# A nanobody against a helix-turn-helix domain

The target is a helix-turn-helix domain from Pseudomonadota, possibly part of a larger protein. The site is mostly helical, with small hydrophobic patches set among charged and polar side chains. The structures and binding outcomes here are all computed predictions, not experimental measurements.

Target sequence: MIAGREVISSIEALMQARTLYRDANLTLGRLARRAGIPARQISGAINRTTGKNVSQYVNEFRIAEACQLLQSTDKPVAAIMFEAGFQTKSNFNREFRRVTGLSPVEWRQQKSGAA

Starting nanobody: QVQLQESGGGLVQAGGSLRLSCAASGNILIFLAMGWYRQAPGKERELVASITIRGRTNYADSVKGRFTISRDNAKNTVYLQMNSLKPEDTAVYYCAASNYLGGLSPDYLGGFGAYWGQGTQVTVSS

A model of the two together, with the target as the first chain:
């Protein structure tokens, strides 16, 4: 019926634990088992709701944490990248710019954020 | 636990202005989208305005040119400047926040999985 909305709510509730998105090896299959929801329903709901694939959706939580750590700590960017669940600098930098419009260094240099 | 706290509502005469604020507290990620919905008695909730972490905004047609949304990413706070208020703007205004960029848009009623404030009443008298 309105299964897509319930699916998104369930996935967001799991992401509040943060340990799921911090796992660089998280797969759609593992997410489905944790949520108790078939993988196709998860990917379909995410695509219909956000226009994104599952990887991009998960990476948005990772980037939100990276943004927080960049502002609140002096940790090196590479350390923050790994803590947030990324394995490569190229993927992290691409996703960071997709989500924020800035590089991680530019983000850290900002005092008040956007517009 | 994440909590959203609205402030700035009240009673104002038509043509007047109000500024709403919403601050997040608790165990917080920076929200990728924040925004304002409103609901008048007997009507469906509607998106009034949203703003993403990138600064991209969206407004309901009924408020374009009169309302301005802004956010302070460092404080995880969103603001709604409401000018040229009309009696039809009377509603409970709800702050909403989401952990993904598309979480608050006119195409998605209710912003499932979003965090919500308790609402603040705005009343515009003629």

Numbering runs sequentially along each chain, without an antibody scheme. Each mutant was built on the running best and compared with it.

## CDR1 and CDR3 around the target's E60 and V99

The first mutant, L32→A + Y108→F, was strongly disfavored by the calculation. In CDR1, L32 had rested on the target's E60, A64 and V99, while Y108 in CDR3 had no stable contact. The mutant could not be placed reliably, perhaps because alanine is too short to cover that patch.

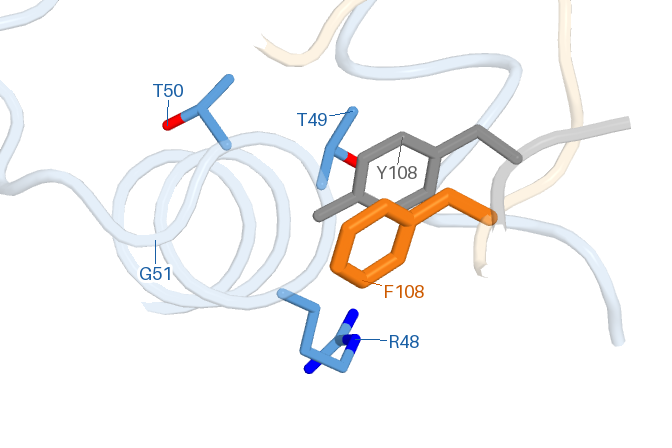
Y108→F on the earlier pose near target T49, T50 and G51, with the old side chain gray, the new one orange and target residues blue. Here and below, any dashes link polar atoms that lie close in one sampled model; the text counts only contacts that most of the models share.

The calculation strongly disfavored L32→K + G55→L + Y108→F + L109→D as well, and found no convincing pose. Lysine might pair with the target's E60, but it would also bring charge to A64 and V99. The binder's G55 and L109 had only grazed the target, and no single edit can be blamed.

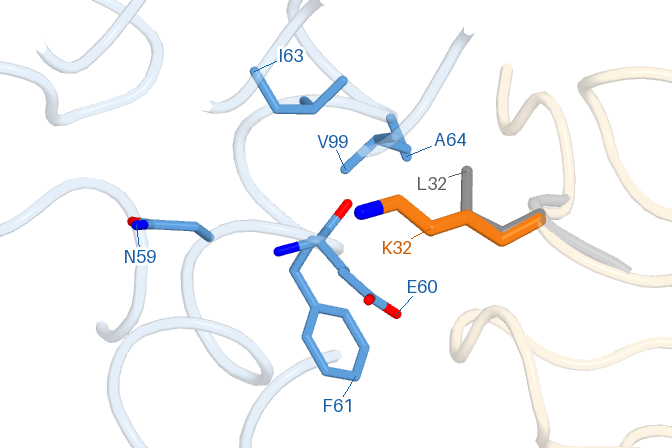
L32→K on the earlier pose, beside target E60, A64 and V99.

N99→L + L101→N, both in CDR3, was heavily disfavored. N99 had lain against the target's F61, and L101 had combined a backbone hydrogen bond to E60 with packing on V99. No dependable pose emerged. Asparagine keeps the backbone but is plausibly a poor partner for valine.

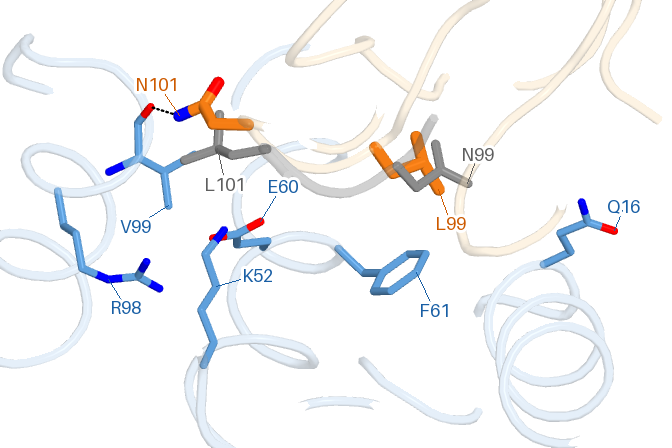
N99→L and L101→N near target E60, F61 and V99.

L101→R + F112→Y was also disfavored by a wide margin, leaving the pose uncertain. The edits put a charge where leucine had met the target's V99, and added a hydroxyl to the CDR3 ring that had leaned on R5. Losing the leucine may again have mattered.

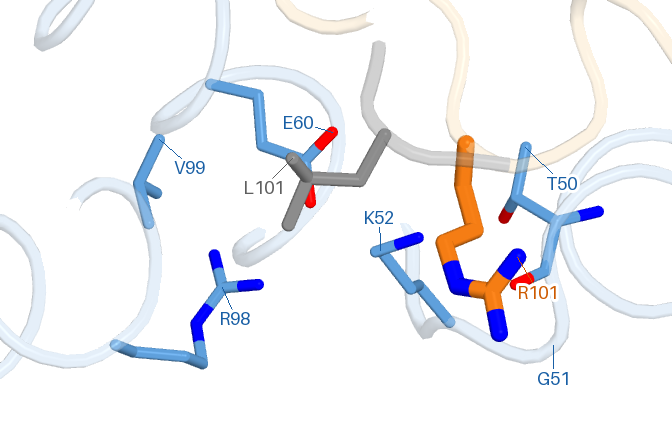
L101→R on the earlier pose, near target E60, R98 and V99.

## CDR2 and the rim of the interface

With G55→N + G113→S, the calculation strongly disfavored the mutant. These glycines, in CDR2 and CDR3, had just brushed the target's A114 and E12, which does little to explain why no clear pose formed. Glycine allows unusual backbone angles, so loop shape could have been involved.

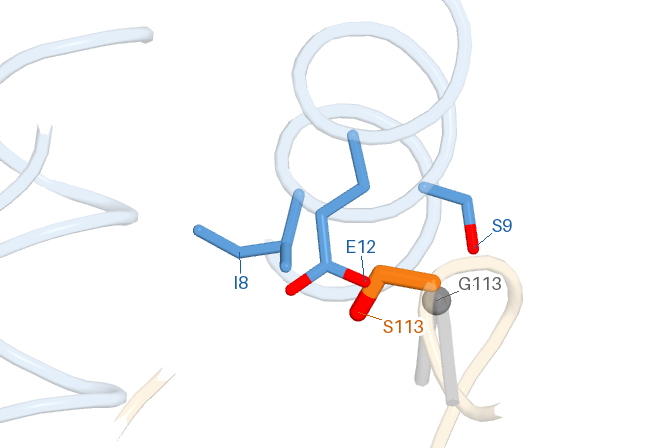
G113→S on the earlier pose, near target I8, S9 and E12.

L32→A + R54→M + G55→K + Y108→W came out strongly disfavored, with no trustworthy pose. Besides shortening L32, it removed R54, which had hydrogen-bonded to the backbone of the target's R98 and packed on T100. Methionine offers length but no side-chain hydrogen bond donor.

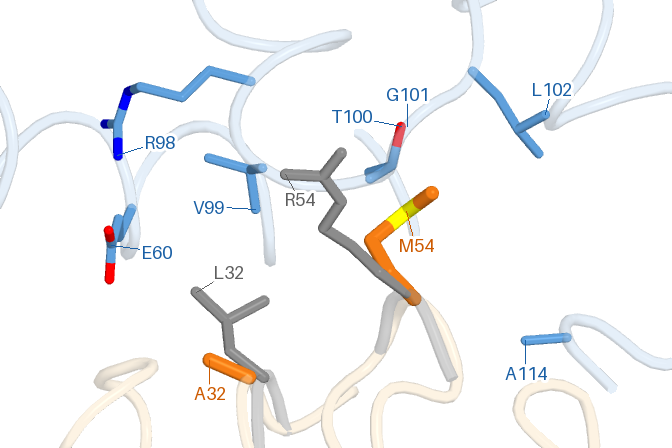
R54→M and L32→A on the earlier pose, with target E60, R98, V99 and T100.

## CDR1 along the target's F61 to Q68

The calculation heavily disfavored L29→E + I30→S + R54→H + G113→V. In CDR1, L29 had nestled among the target's R18, Y21, F61, A64 and E65, with I30 against C67 and Q68. The mutant had no settled pose. Glutamate may have been repelled by E65, and histidine may have fallen short of the R98 backbone.

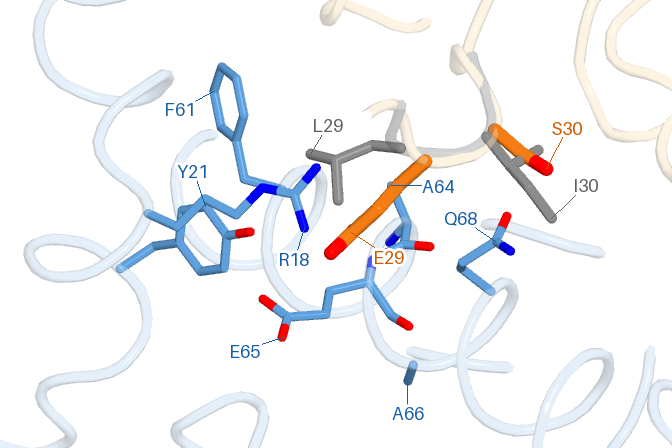
L29→E and I30→S on the earlier pose, near target R18, F61, E65 and Q68.

N27→G + I28→L + L29→I + I53→V was strongly disfavored too, and its placement was unresolved. Glycine gave up the side chain of N27, which had hydrogen-bonded to the target's R18. The other edits stayed hydrophobic but changed shape, including at I53, which had touched the target's C67, V99 and W107. Their effects cannot be separated.

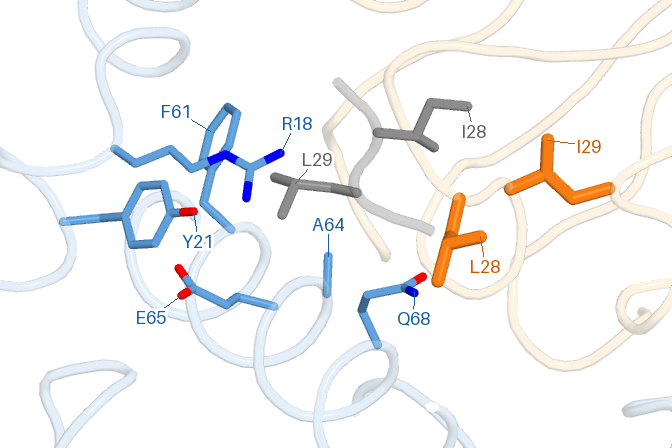
L29→I and I28→L on the earlier pose, near target R18, Y21 and Q68.

## The loops facing the target's V99 and T50

For L101→Q + G102→Y, the result was a heavily disfavored mutant without a credible pose. Glutamine put another polar group where leucine had met the target's V99. Tyrosine added bulk at a CDR3 glycine that had only skimmed K52, so crowding is also possible.

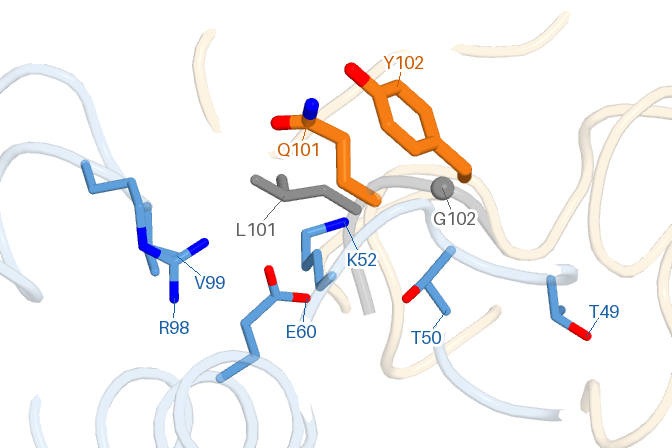
L101→Q and G102→Y on the earlier pose, near target K52, E60 and V99.

The calculation strongly disfavored I30→L + I53→L and could not place it with confidence. Both isoleucines had touched the target's C67, and I53 also V99 and W107. Leucine has the same size but branches farther from the backbone, which suggests that shape mattered.

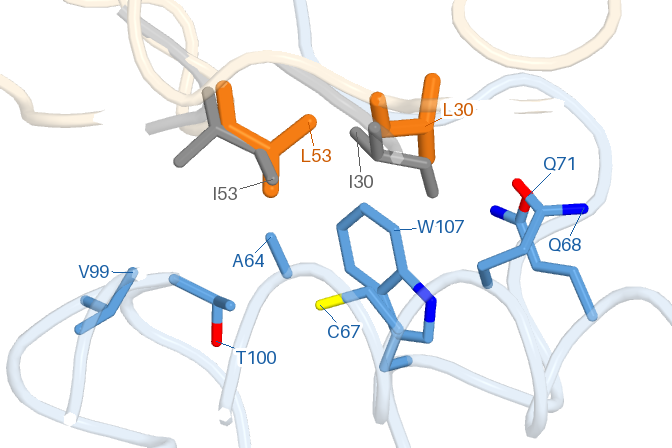
I30→L and I53→L on the earlier pose, near target C67, V99 and W107.

## CDR3 across the target's I8, Y57 and F61

Y100→E + F112→V was disfavored by a large margin and gave no reliable pose. Y100 had packed against the target's T49, T50 and Y57, and F112 against R5. Both rings went, and a carboxylate may have been ill suited to the surface around Y57.

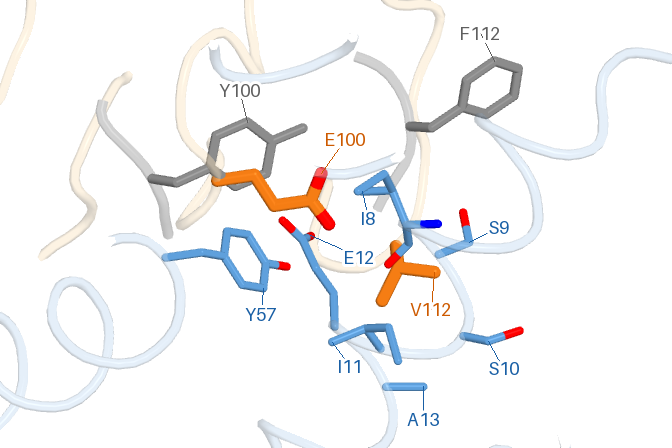
Y100→E and F112→V on the earlier pose, with target I8, E12 and Y57.

S105→N + F112→V was favored by the calculation and replaced the starting design as the running best. V112 kept the contact with the target's R5 and added I8, a natural hydrophobic partner. Position 105 had no lasting contact before or after.

Elsewhere, the binder's N99 gained a hydrogen bond to E12 and Y108 settled on T50 and G51, while N27 lost its bond to R18. Since both this mutant and the previous one carried V112, Y100→E looks the likelier cause of the earlier setback.

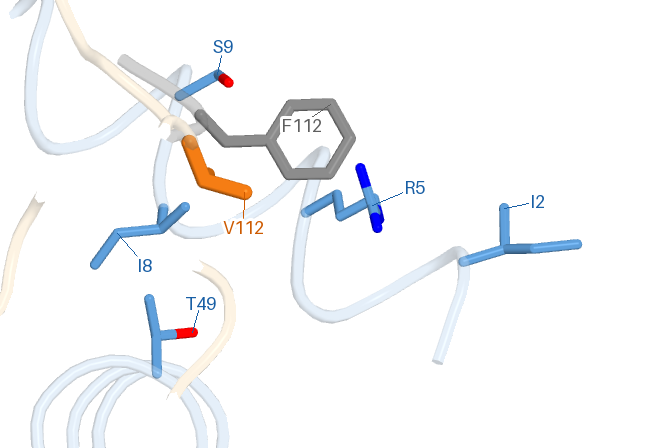
F112→V beside target R5 and I8.

The calculation favored I53→V + N99→R + Y100→V + G102→S, and these edits were carried forward too. V53 stayed on the target's V99 and W107. R99 remained against F61 but lacked the asparagine's bond to E12. V100 left T49 and T50 to pack on Y57 and F61, aromatic rings that suit a small hydrophobic partner. S102, in place of a barely engaged glycine, hydrogen-bonded to K52 and the T50 backbone.

CDR1 rearranged as well, with L29 trading the target's A64 and E65 for Q68 and W107, and I30 leaving C67. No edit can take sole credit.

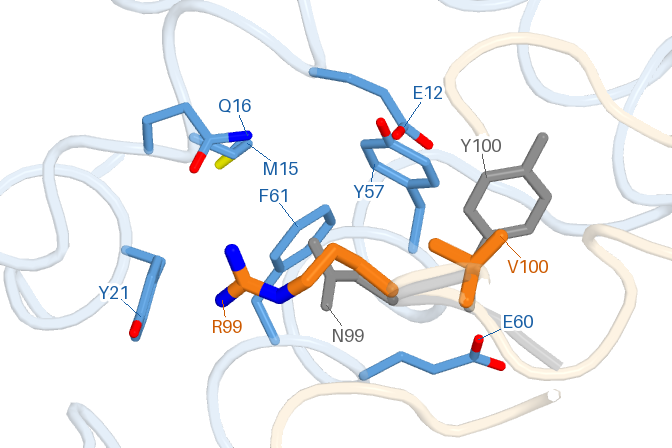
Y100→V and N99→R near target E12, Y21, Y57 and F61.

## CDR1, CDR2 and the edge at the target's S9

I30→G + V112→E was favored and became the running best. Position 30 only brushed the target's A64 and Q68 either way, and E112 gave up valine's packing on R5 and I8 for a faint touch on S9. These contacts do not explain the gain.

The pose shifted, however: the binder's I28 came onto Q68, V53 reached T100, and L29 moved from Q68 and W107 to R18. A more flexible CDR1 may have allowed this.

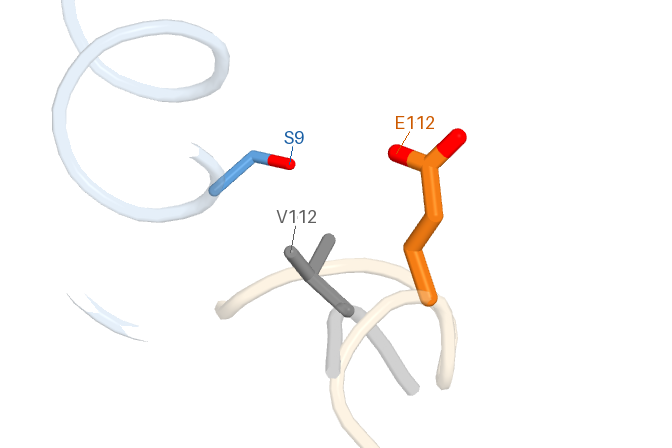
V112→E near target S9, with the old binder laid onto the new pose.

The calculation disfavored L29→N + G113→K, so neither edit was kept. N29 retained leucine's packing on the target's R18 and added a hydrogen bond to it, plus a backbone bond with E65. K113 packed on S9, where glycine had only grazed E12. Meanwhile, the binder's L109 left S9 and E12 for G4 and T49. The new bonds may not have made up for that displacement.

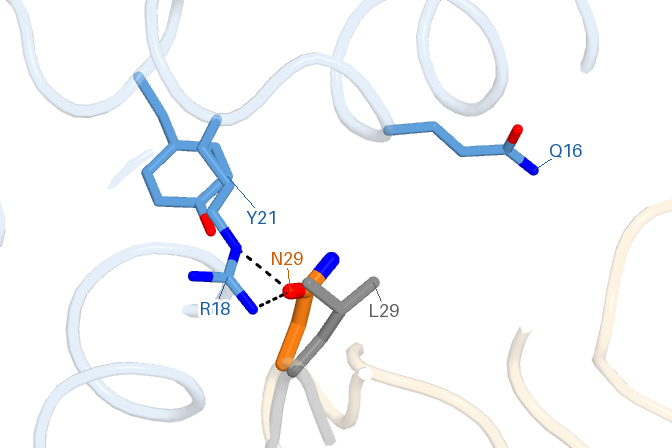
L29→N near target Q16, R18 and Y21.

L32→Y + R54→M was strongly disfavored, and no convincing pose remained. Tyrosine may have been too bulky for leucine's place on the target's E60, A64 and V99. Methionine could not reproduce the side-chain hydrogen bonding of R54, which had held the R98 backbone while lying along V99 and T100.

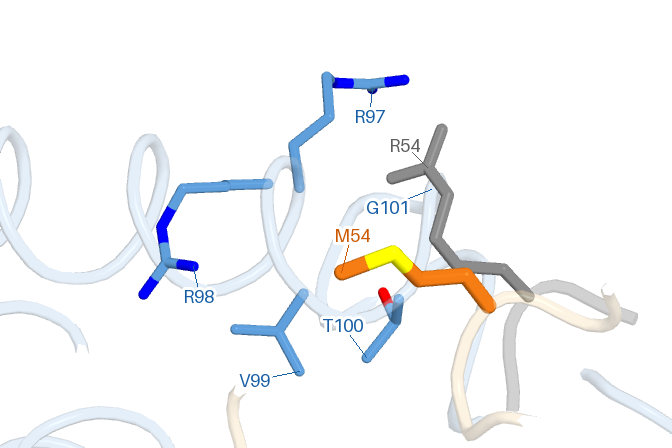
R54→M on the earlier pose, near target R98, V99 and T100.

## What this target wants from a binder

The best design carried I30→G + I53→V + N99→R + Y100→V + G102→S + S105→N + F112→E. The calculation strongly favored it over the start and modelled its interface with confidence.

Final sequence: QVQLQESGGGLVQAGGSLRLSCAASGNILGFLAMGWYRQAPGKERELVASITVRGRTNYADSVKGRFTISRDNAKNTVYLQMNSLKPEDTAVYYCAASRVLSGLNPDYLGGEGAYWGQGTQVTVSS

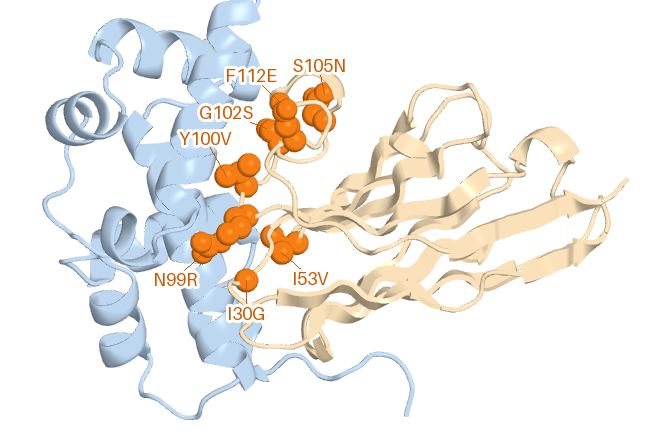
The final complex, with the target pale blue, the binder pale orange and side chains that differ from the start as orange spheres.

The predictions favor leucines at binder positions 32 and 101, against the target's E60 and V99, and arginine at 54 to reach the R98 backbone. Every mutant that replaced one of these was strongly disfavored, though always with other edits present.

Around that core, the modelled interface uses small hydrophobic side chains: V53 on the target's T100 and W107, V100 on Y57 and F61, I28 on Q68 and L29 on R18. Longer side chains both pack and hydrogen-bond, with R99 engaging the target's Y21 and F61, and Y108 engaging E12 and Y57. Next to it, L109 covers the target's I8, S9 and E12. The framework contributes too, with N73 on the target's W107, N76 bonded to Q68, and D72 and K75 near its C-terminus.

The predictions argue against shrinking, enlarging or charging position 32, making 101 polar, or putting an acid at 100. They also counsel caution in replacing the binder's L29, G55 or G113, whereas positions 30 and 112 could give up their large hydrophobic side chains.